# Reshaping an antibody Fv against a transposase IS200-like protein

Our target was a transposase IS200-like domain-containing protein, possibly just one domain of it: MGVTLRTNANIAFQCAYHVVWCPKYRRKVIGGRMERRLKEIIVEVIEEKGAWLIEMETMPDHVHLLVEVDPQYGVHKLVKAIKGRSSRLLREEFPWLRSRLPSLWTNSYFVATVGGAPLSVIKRYVETQKDR

We started from this antibody Fv: VH: DVQLQESGPSLVKPSQTLSLTCSVTGDSNIRAFRSWIRKFPGNRLEYMGFVNYSGSTSYNPSLKSRISITRDTSKNQYYLDLNSVTTEDTATYYCANLNKGYWGQGTLVTVSA VL: DIVLTQSPATLSVTPGNSVSLSCRASQSISSGLHWYQQKSHESPRLLIKYASISMSGIPSRFSGSGSGTDFTLSINSVETEDFGMYFCQQTYTYLITFGGGTKLEIK

Computed backbone of the complex, before any changes:
């Protein structure tokens, strides 16, 4: 997938990112009604923060987004907003998450610019989250 | 509770500039993308473009240099200017926040001599 | 440009029966497809975003599926209020495009 170069009055940029993060211990908790709700929350936060969601894939043990973000806002703030809101809301709506996990997500996430990371690097990141 | 309302002339002569205003109420989201879409006779929808939170725009290439979308955040309004119109620009014009699925009621603009 | 081809152009159905509306993209758009309903003299109403995420307040008889190039809007047990136009829209690129629509009409 290519990204569209765009400009505003002061800068020209291309700011699409691969973003990946996992449930705590890479537990397979993403599915069913929880997965549907997670997708709703992700979309809501992205729209609220003015980002552009290009691709979204949820797997039982990780989330992968391809997202374009205004560099002045930054992908870090976007990811923190998504993980924070989703952790709060999902643990409230699905109490079994609180009994299974001390927190919904690991403390980290993977990020790379488009074209900057092969799938093997992303897969290795996910594999290393099992202990965390 | 969010409302978008188009306003402007319903009749424009060929070669003139079509100018429309979208007034937004109930939406304080400073990062919302502000879009214009038009629907031609025969039900074809055409995305015209957006202006984002920073004033940056993206336009449908078919409209090239004829289109300008701007915003006034203090009035919570944004604007469409379409230059050098022809009868083929006759359409119902909508302002929208496509991310949230909020659309105005639409305003029919007829381009006729 | 990403072309969205909707089929059929018209669907005639008796209320109570179920239907499926198709939208095919000229290239993969992952899950970046939205479905709208537009009744006469009304603004488009967003039903489904990102292929399968139902909007709040949309009846459960509406559901979306698909990814890549092939997408389906399903309406189980069509009601009389469901007749009208249905459009798909891709959001995969900044040049947003719409399908030509499917008219759902009473048989």
């Amino acid at each position: 997938m290519g990204v569209t170069l765009r400009t505003n009055a002061n800068i020209a940029f291309q700011c699409a990112y691969h973003v990946v993060w996992c449930p705590k211990y890479r537990r397979k908790v993403i599915g069913g009604r929880m997965e549907r709700r997670l997708k709703e929350i992700i979309v809501e936060v992205i729209e609220e923060k003015g980002a552009w969601l290009i691709e979204m894939e949820t797997m039982p043990d990780h989330v992968h987004l391809l997202v374009e973000v205004d560099p002045q806002y930054g992908v870090h703030k976007l990811v923190k907003a998504i993980k924070g809101r989703s952790s709060r809301l999902l643990r409230e709506e699905f109490p079994w998450l609180r009994s299974r996990l001390p927190s919904l997500w690991t403390n980290s996430y993977f990020v790379a610019t488009v074209g900057g990371a092969p799938l093997s690097v992303i897969k290795r990141y996910v594999e290393t989250q099992k202990d965390r | 509770d969010v409302q978008l309302q188009e306003s402007g002339p319903s009749l424009v002569k060929p070669s003139q500039t079509l100018s429309l205003t979208c007034s937004v109420t109930g939406d304080s989201n400073i990062r919302a993308f502000r879009s214009w879409i038009r629907k031609f006779p025969g039900n074809r929808l055409e995305y015209m473009g957006f202006v984002n939170y920073s004033g940056s725009t993206s336009y449908n290439p078919s409209l090239k240099s004829r289109i300008s979308i701007t915003r006034d955040t203090s009035k919570n309004q944004y604007y469409l200017d379409l230059n050098s119109v022809t009868t083929e620009d006759t359409a119902t014009y909508y302002c929208a926040n496509l991310n949230k699925g909020y659309w105005g009621q639409g305003t029919l603009v007829t381009v006729s001599a | 440009d990403i072309v969205l081809t909707q089929s059929p152009a018209t669907l005639s159905v008796t209320p109570g029966n179920s239907v499926s509306l198709s939208c095919r993209a000229s290239q993969s758009i992952s899950s970046g497809l939205h479905w709208y309903q537009q009744k006469s003299h009304e603004s488009p109403r967003l039903l489904i975003k990102y292929a399968s995420i139902s909007m709040s307040g949309i009846p459960s008889r509406f559901s979306g599926s698909g990814s890549g190039t092939d997408f389906t809007l399903s309406i189980n047990s069509v009601e009389t209020e469901d007749f009208g136009m249905y459009f798909c829209q891709q959001t995969y690129t900044y040049l947003i495009t719409f399908g030509g629509g499917t008219k759902l009409e009473i048989k």

The site centered on a target strand running from W52 to M56, flanked by a helix carrying K39, V43 and E47, by E68 and D70, and by a loop from A9 to F13. HC and LC mark the antibody's heavy and light chains, with numbering sequential along each chain.

Every structure and effect on binding here came from a computer model, and none was measured. A script chose the swaps, and each design was compared with the best so far, which I'll call the parent sequence.

## LC Y92M

We began in CDR-L3, where LC Y92 lay against target M1, I54 and E55 and hydrogen bonded to E55. The model said Y92M likely disfavored complex formation. Methionine only grazed I54 and E55, and the antibody shifted. Presumably it missed having a polar tip to offer the glutamate.

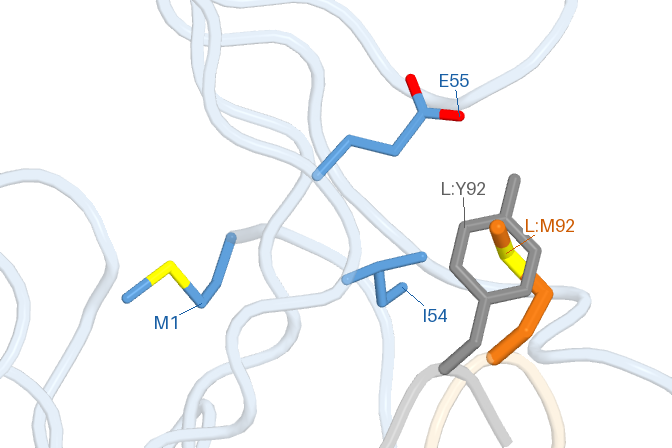
LC Y92M near target M1, I54 and E55, with the old side chain gray, the new one orange and target residues blue. In every panel, a dashed line is a polar contact in that particular model; the text counts only contacts that most of the models share.

## HC F33V

In CDR-H1, HC F33 rested against target G50 and W52. The computed call on F33V: far worse. The model could no longer place the antibody reliably. Glycine leaves room for a flat ring to come close, and valine was probably too short to fill that space.

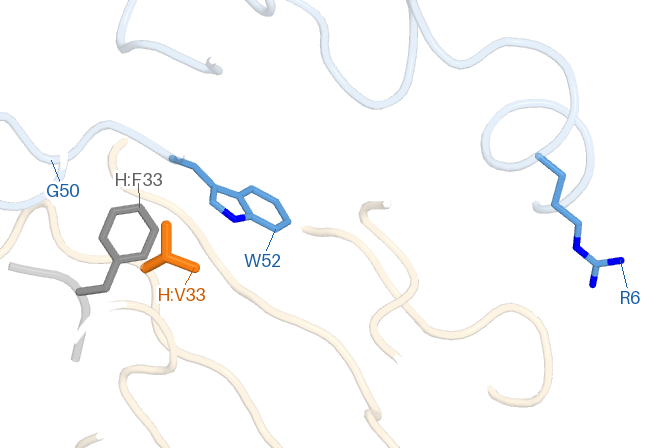
HC F33V with target R6, G50 and W52.

## LC Y92K

Back to LC Y92, with its contacts to target M1, I54 and E55, and this time the swap was to lysine. Predicted binding placed Y92K about level with the parent sequence, which we kept. Lysine touched I54 and formed a salt bridge with E55, while LC S30 gained a hydrogen bond to E55. Alongside methionine, this suggested that a polar partner for E55 mattered more than the ring.

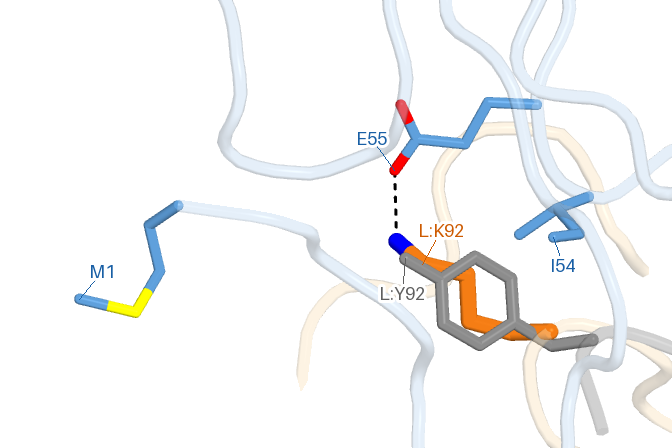
LC Y92K with target M1, I54 and E55.

## LC Y94E and LC I96T

Next came two CDR-L3 swaps together. LC Y94 touched target R6, W52 and E68, hydrogen bonding to E68, and LC I96 touched W52. The pair was predicted to strongly disfavor complex formation. No dependable binding arrangement emerged. Glutamate may have repelled E68, and threonine offered W52 less nonpolar surface, but we couldn't divide the blame.

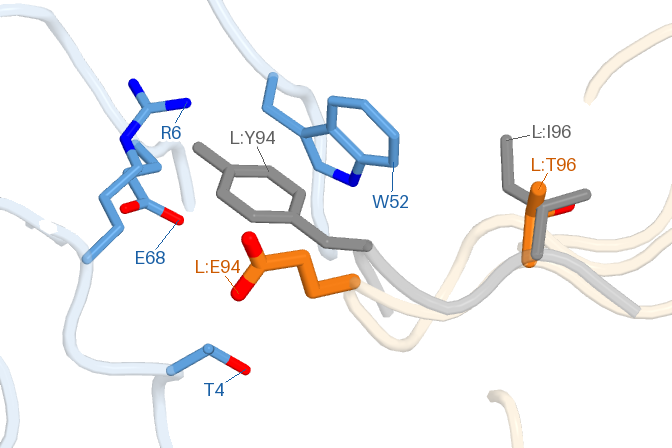
LC Y94E and I96T laid onto the parent's pose, with target T4, R6, W52 and E68.

## HC F50L and HC Y53R

In CDR-H2, HC F50 leaned on target W52, while HC Y53 touched and hydrogen bonded to target D70. The model's call on F50L with Y53R: much worse. The antibody's position became uncertain. Arginine can pair with aspartate, but two aromatic rings had gone at once, and either loss could have been responsible.

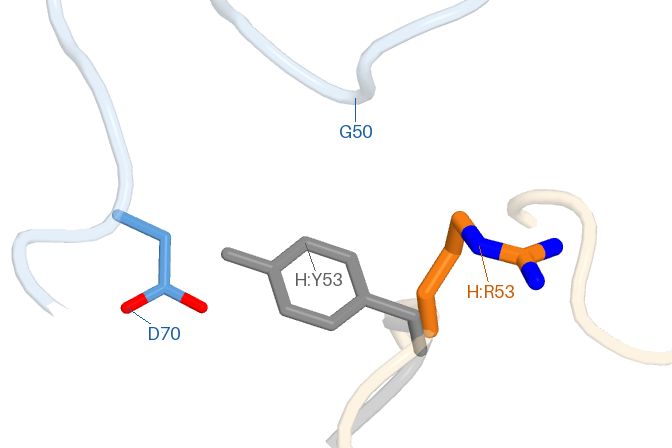
HC Y53R laid onto the parent's pose, with target G50 and D70.

## LC T91S

LC T91, in CDR-L3, made a backbone hydrogen bond with target W52. Computed binding put T91S above the parent sequence, so it became the new parent. The bond survived and the antibody repositioned. The contacts didn't explain the gain, though dropping a methyl group may have eased the fit beside the tryptophan.

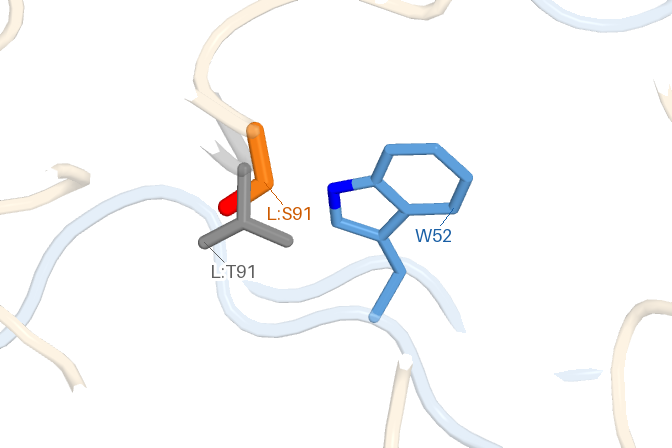
LC T91S beside target W52.

## HC Y53K

In this parent, HC Y53 lay against target D70 and P71. By prediction, Y53K likely disfavored complex formation, and heavily. Lysine did form a salt bridge with D70, but the antibody moved and LC Y92 lost its packing against target E55. A positive charge apparently couldn't replace the ring here, which also fitted the arginine design.

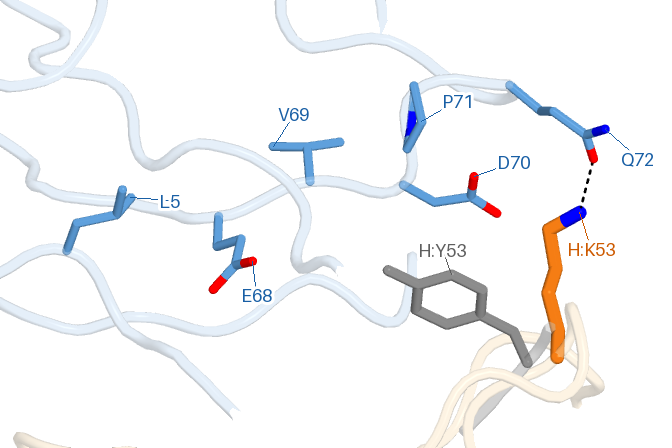
HC Y53K with target L5, E68, V69, D70, P71 and Q72.

## LC Y94F

LC Y94 still touched target R6, W52 and E68, and Y94F removed just the hydroxyl that bonded to E68. The predicted call: far worse. Phenylalanine merely brushed target F13, and the complex rearranged. HC Y53 gained a hydrogen bond to target D70, while HC N29 lost one to the backbone of target E48. The bond to E68 probably held the ring in place, and neither phenylalanine nor the earlier glutamate could be expected to donate it.

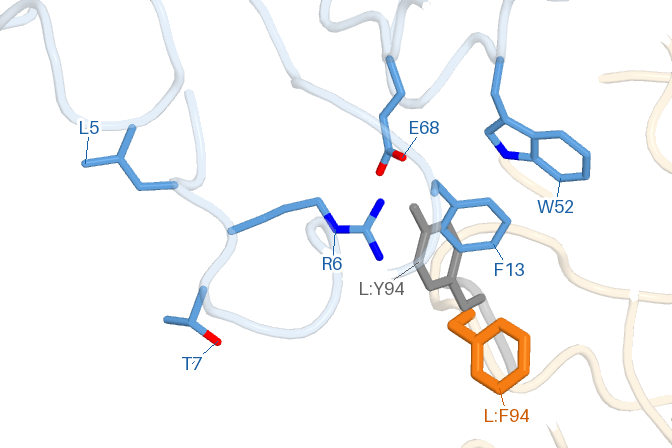
LC Y94F with target L5, R6, T7, F13, W52 and E68.

## HC N99Y

In CDR-H3, HC N99 hydrogen bonded to the backbone of target A51. Modelled binding placed N99Y far below the parent sequence. The model found no convincing way to seat the antibody. Tyrosine may simply have been too bulky for a spot so near the target's backbone.

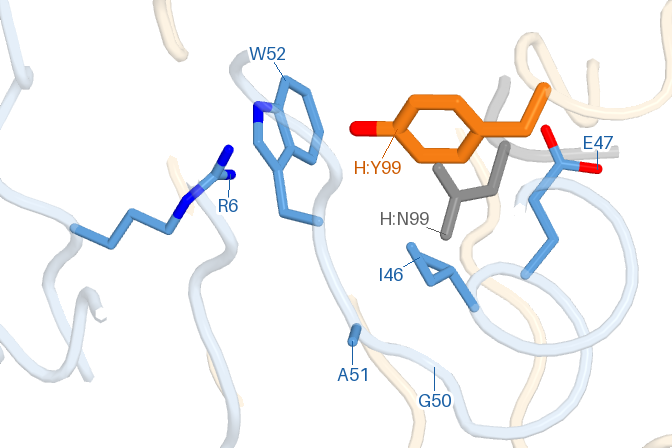
HC N99Y with target R6, I46, E47, G50, A51 and W52.

## HC S56G and LC I53M

HC S56, in CDR-H2, had no consistent target contact, while LC I53, in CDR-L2, lay along the target helix at K39, E40 and V43. Together, the model said, S56G and I53M likely favored complex formation, and both entered the parent sequence.

Glycine lightly touched target N10 and I11, and methionine kept K39 and V43. As the antibody shifted, HC Y53 gained a hydrogen bond to target D70 and HC R31 lost its salt bridge there. Glycine may have let its loop approach more closely, or flexible methionine may have suited the helix, but neither was tested alone.

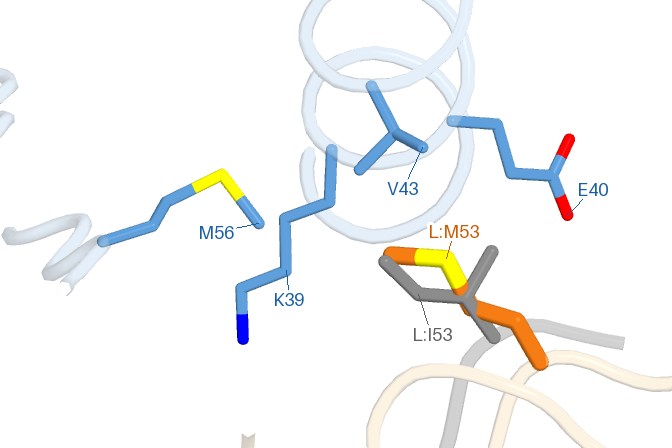
LC I53M with target K39, E40, V43 and M56.

## HC N99Y and LC Y92I

HC N99 now touched target E47, and LC Y92 touched target I54 and E55, hydrogen bonding to E55. The computed call on N99Y with Y92I: much worse.

The new tyrosine reached E47 and W52, while isoleucine kept only I54. In the altered arrangement, HC F33 gained target A51, HC K100 gained E47, and LC M53 traded V43 for E40. Those extra contacts didn't compensate. N99Y had already fared badly alone, and isoleucine, like methionine, lacked a polar tip for E55, so both may have contributed.

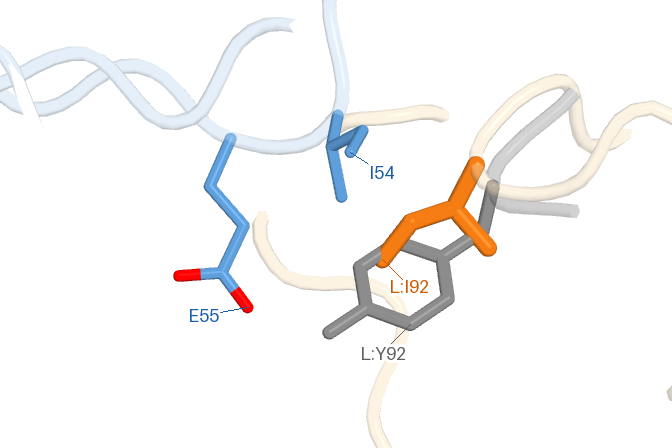
LC Y92I with target I54 and E55.

## HC R31L and HC N52T

HC R31, in CDR-H1, lay against target E48, K49 and Y73, and HC N52, in CDR-H2, touched target F13. Predicted binding put R31L with N52T far below the parent sequence. Leucine contacted K49, G50 and Y73, threonine only skimmed target D70, and HC Y53 lost both its packing and its hydrogen bond with D70. That lost neighboring contact may have mattered, as may removing a positive charge near E48, but the swaps weren't separated.

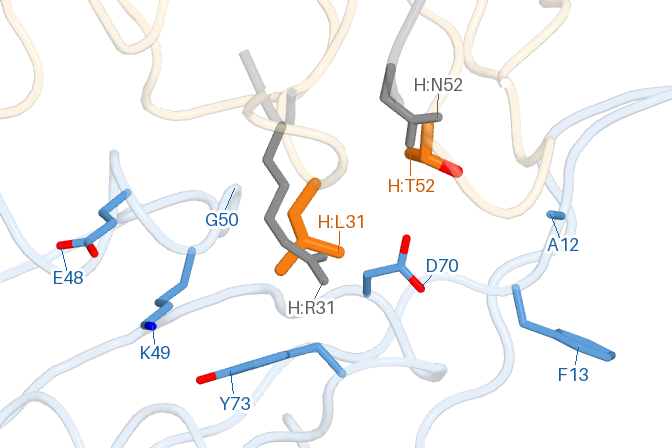
HC R31L and N52T with target A12, F13, E48, K49, G50, D70 and Y73.

## LC G32N

LC G32, in CDR-L1, made no lasting contact with the target. The prediction was that G32N likely favored complex formation, and we carried it forward. Asparagine hydrogen bonded to the backbone of target L53 and I54. Elsewhere, HC T57 gained a backbone-to-backbone bond with target N10, and HC N52 left F13. An amide can both donate and accept hydrogen bonds, which probably suited the strand's exposed backbone.

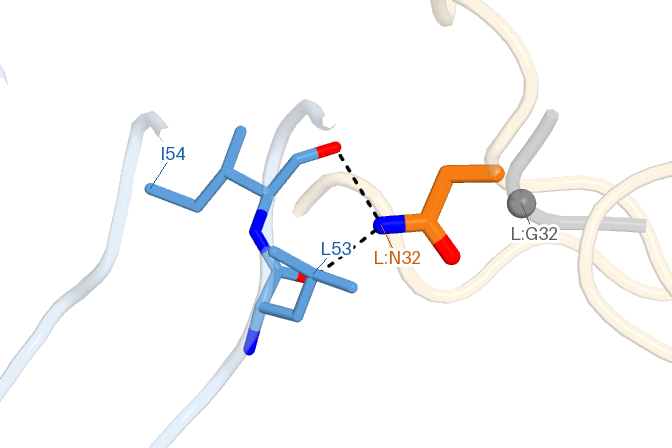
LC G32N with target L53 and I54.

## LC I96V

LC I96 sat against target W52, and I96V shortened it by one carbon. The model's call: no real difference, so the parent sequence stayed. Valine still touched W52. HC F33 gained target A51, while HC T57 lost its bond with N10. A slightly smaller nonpolar side chain seemed to be enough here.

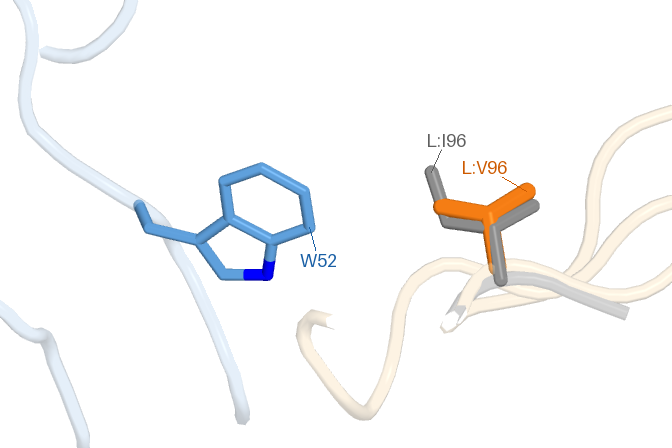
LC I96V beside target W52.

## What this target wanted from a binder

The best design carried HC S56G with LC G32N, I53M and T91S. Its predicted binding was far better than the starting Fv's, and the model was confident in the interface: VH: DVQLQESGPSLVKPSQTLSLTCSVTGDSNIRAFRSWIRKFPGNRLEYMGFVNYSGGTSYNPSLKSRISITRDTSKNQYYLDLNSVTTEDTATYYCANLNKGYWGQGTLVTVSA VL: DIVLTQSPATLSVTPGNSVSLSCRASQSISSNLHWYQQKSHESPRLLIKYASMSMSGIPSRFSGSGSGTDFTLSINSVETEDFGMYFCQQSYTYLITFGGGTKLEIK

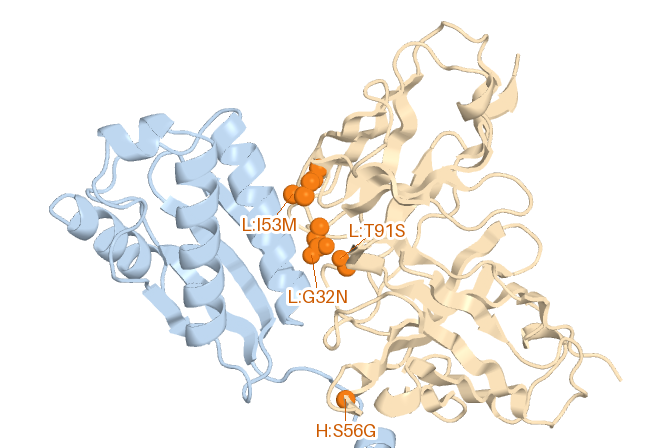
The whole final complex, with the target pale blue, the antibody pale orange and side chains that differ from the start as orange spheres.

So what did the predictions favor? First, a close fit around target W52, with an aromatic ring at HC 33, serine at LC 91, and isoleucine or valine at LC 96. HC F50 also lined that patch, though it was never changed alone.

Second, they favored particular partners for the target's acidic residues: tyrosine at LC 94 for E68, tyrosine at HC 53 for D70, and tyrosine or lysine at LC 92 for E55. In the final model, LC K49 and HC K100 formed salt bridges with E47, though neither was varied.

Third, they favored reaching the target's backbone with asparagine at LC 32. Glycine at HC 56 and methionine at LC 53 earned their places only as a pair.

The predictions argued against shrinking HC F33, putting tyrosine's bulk at HC 99, removing the hydroxyl of LC Y94, making LC 92 nonpolar, or changing HC R31 and N52 together to leucine and threonine. They also warned against trading the ring of HC Y53 for a positive charge, even when that brought a salt bridge.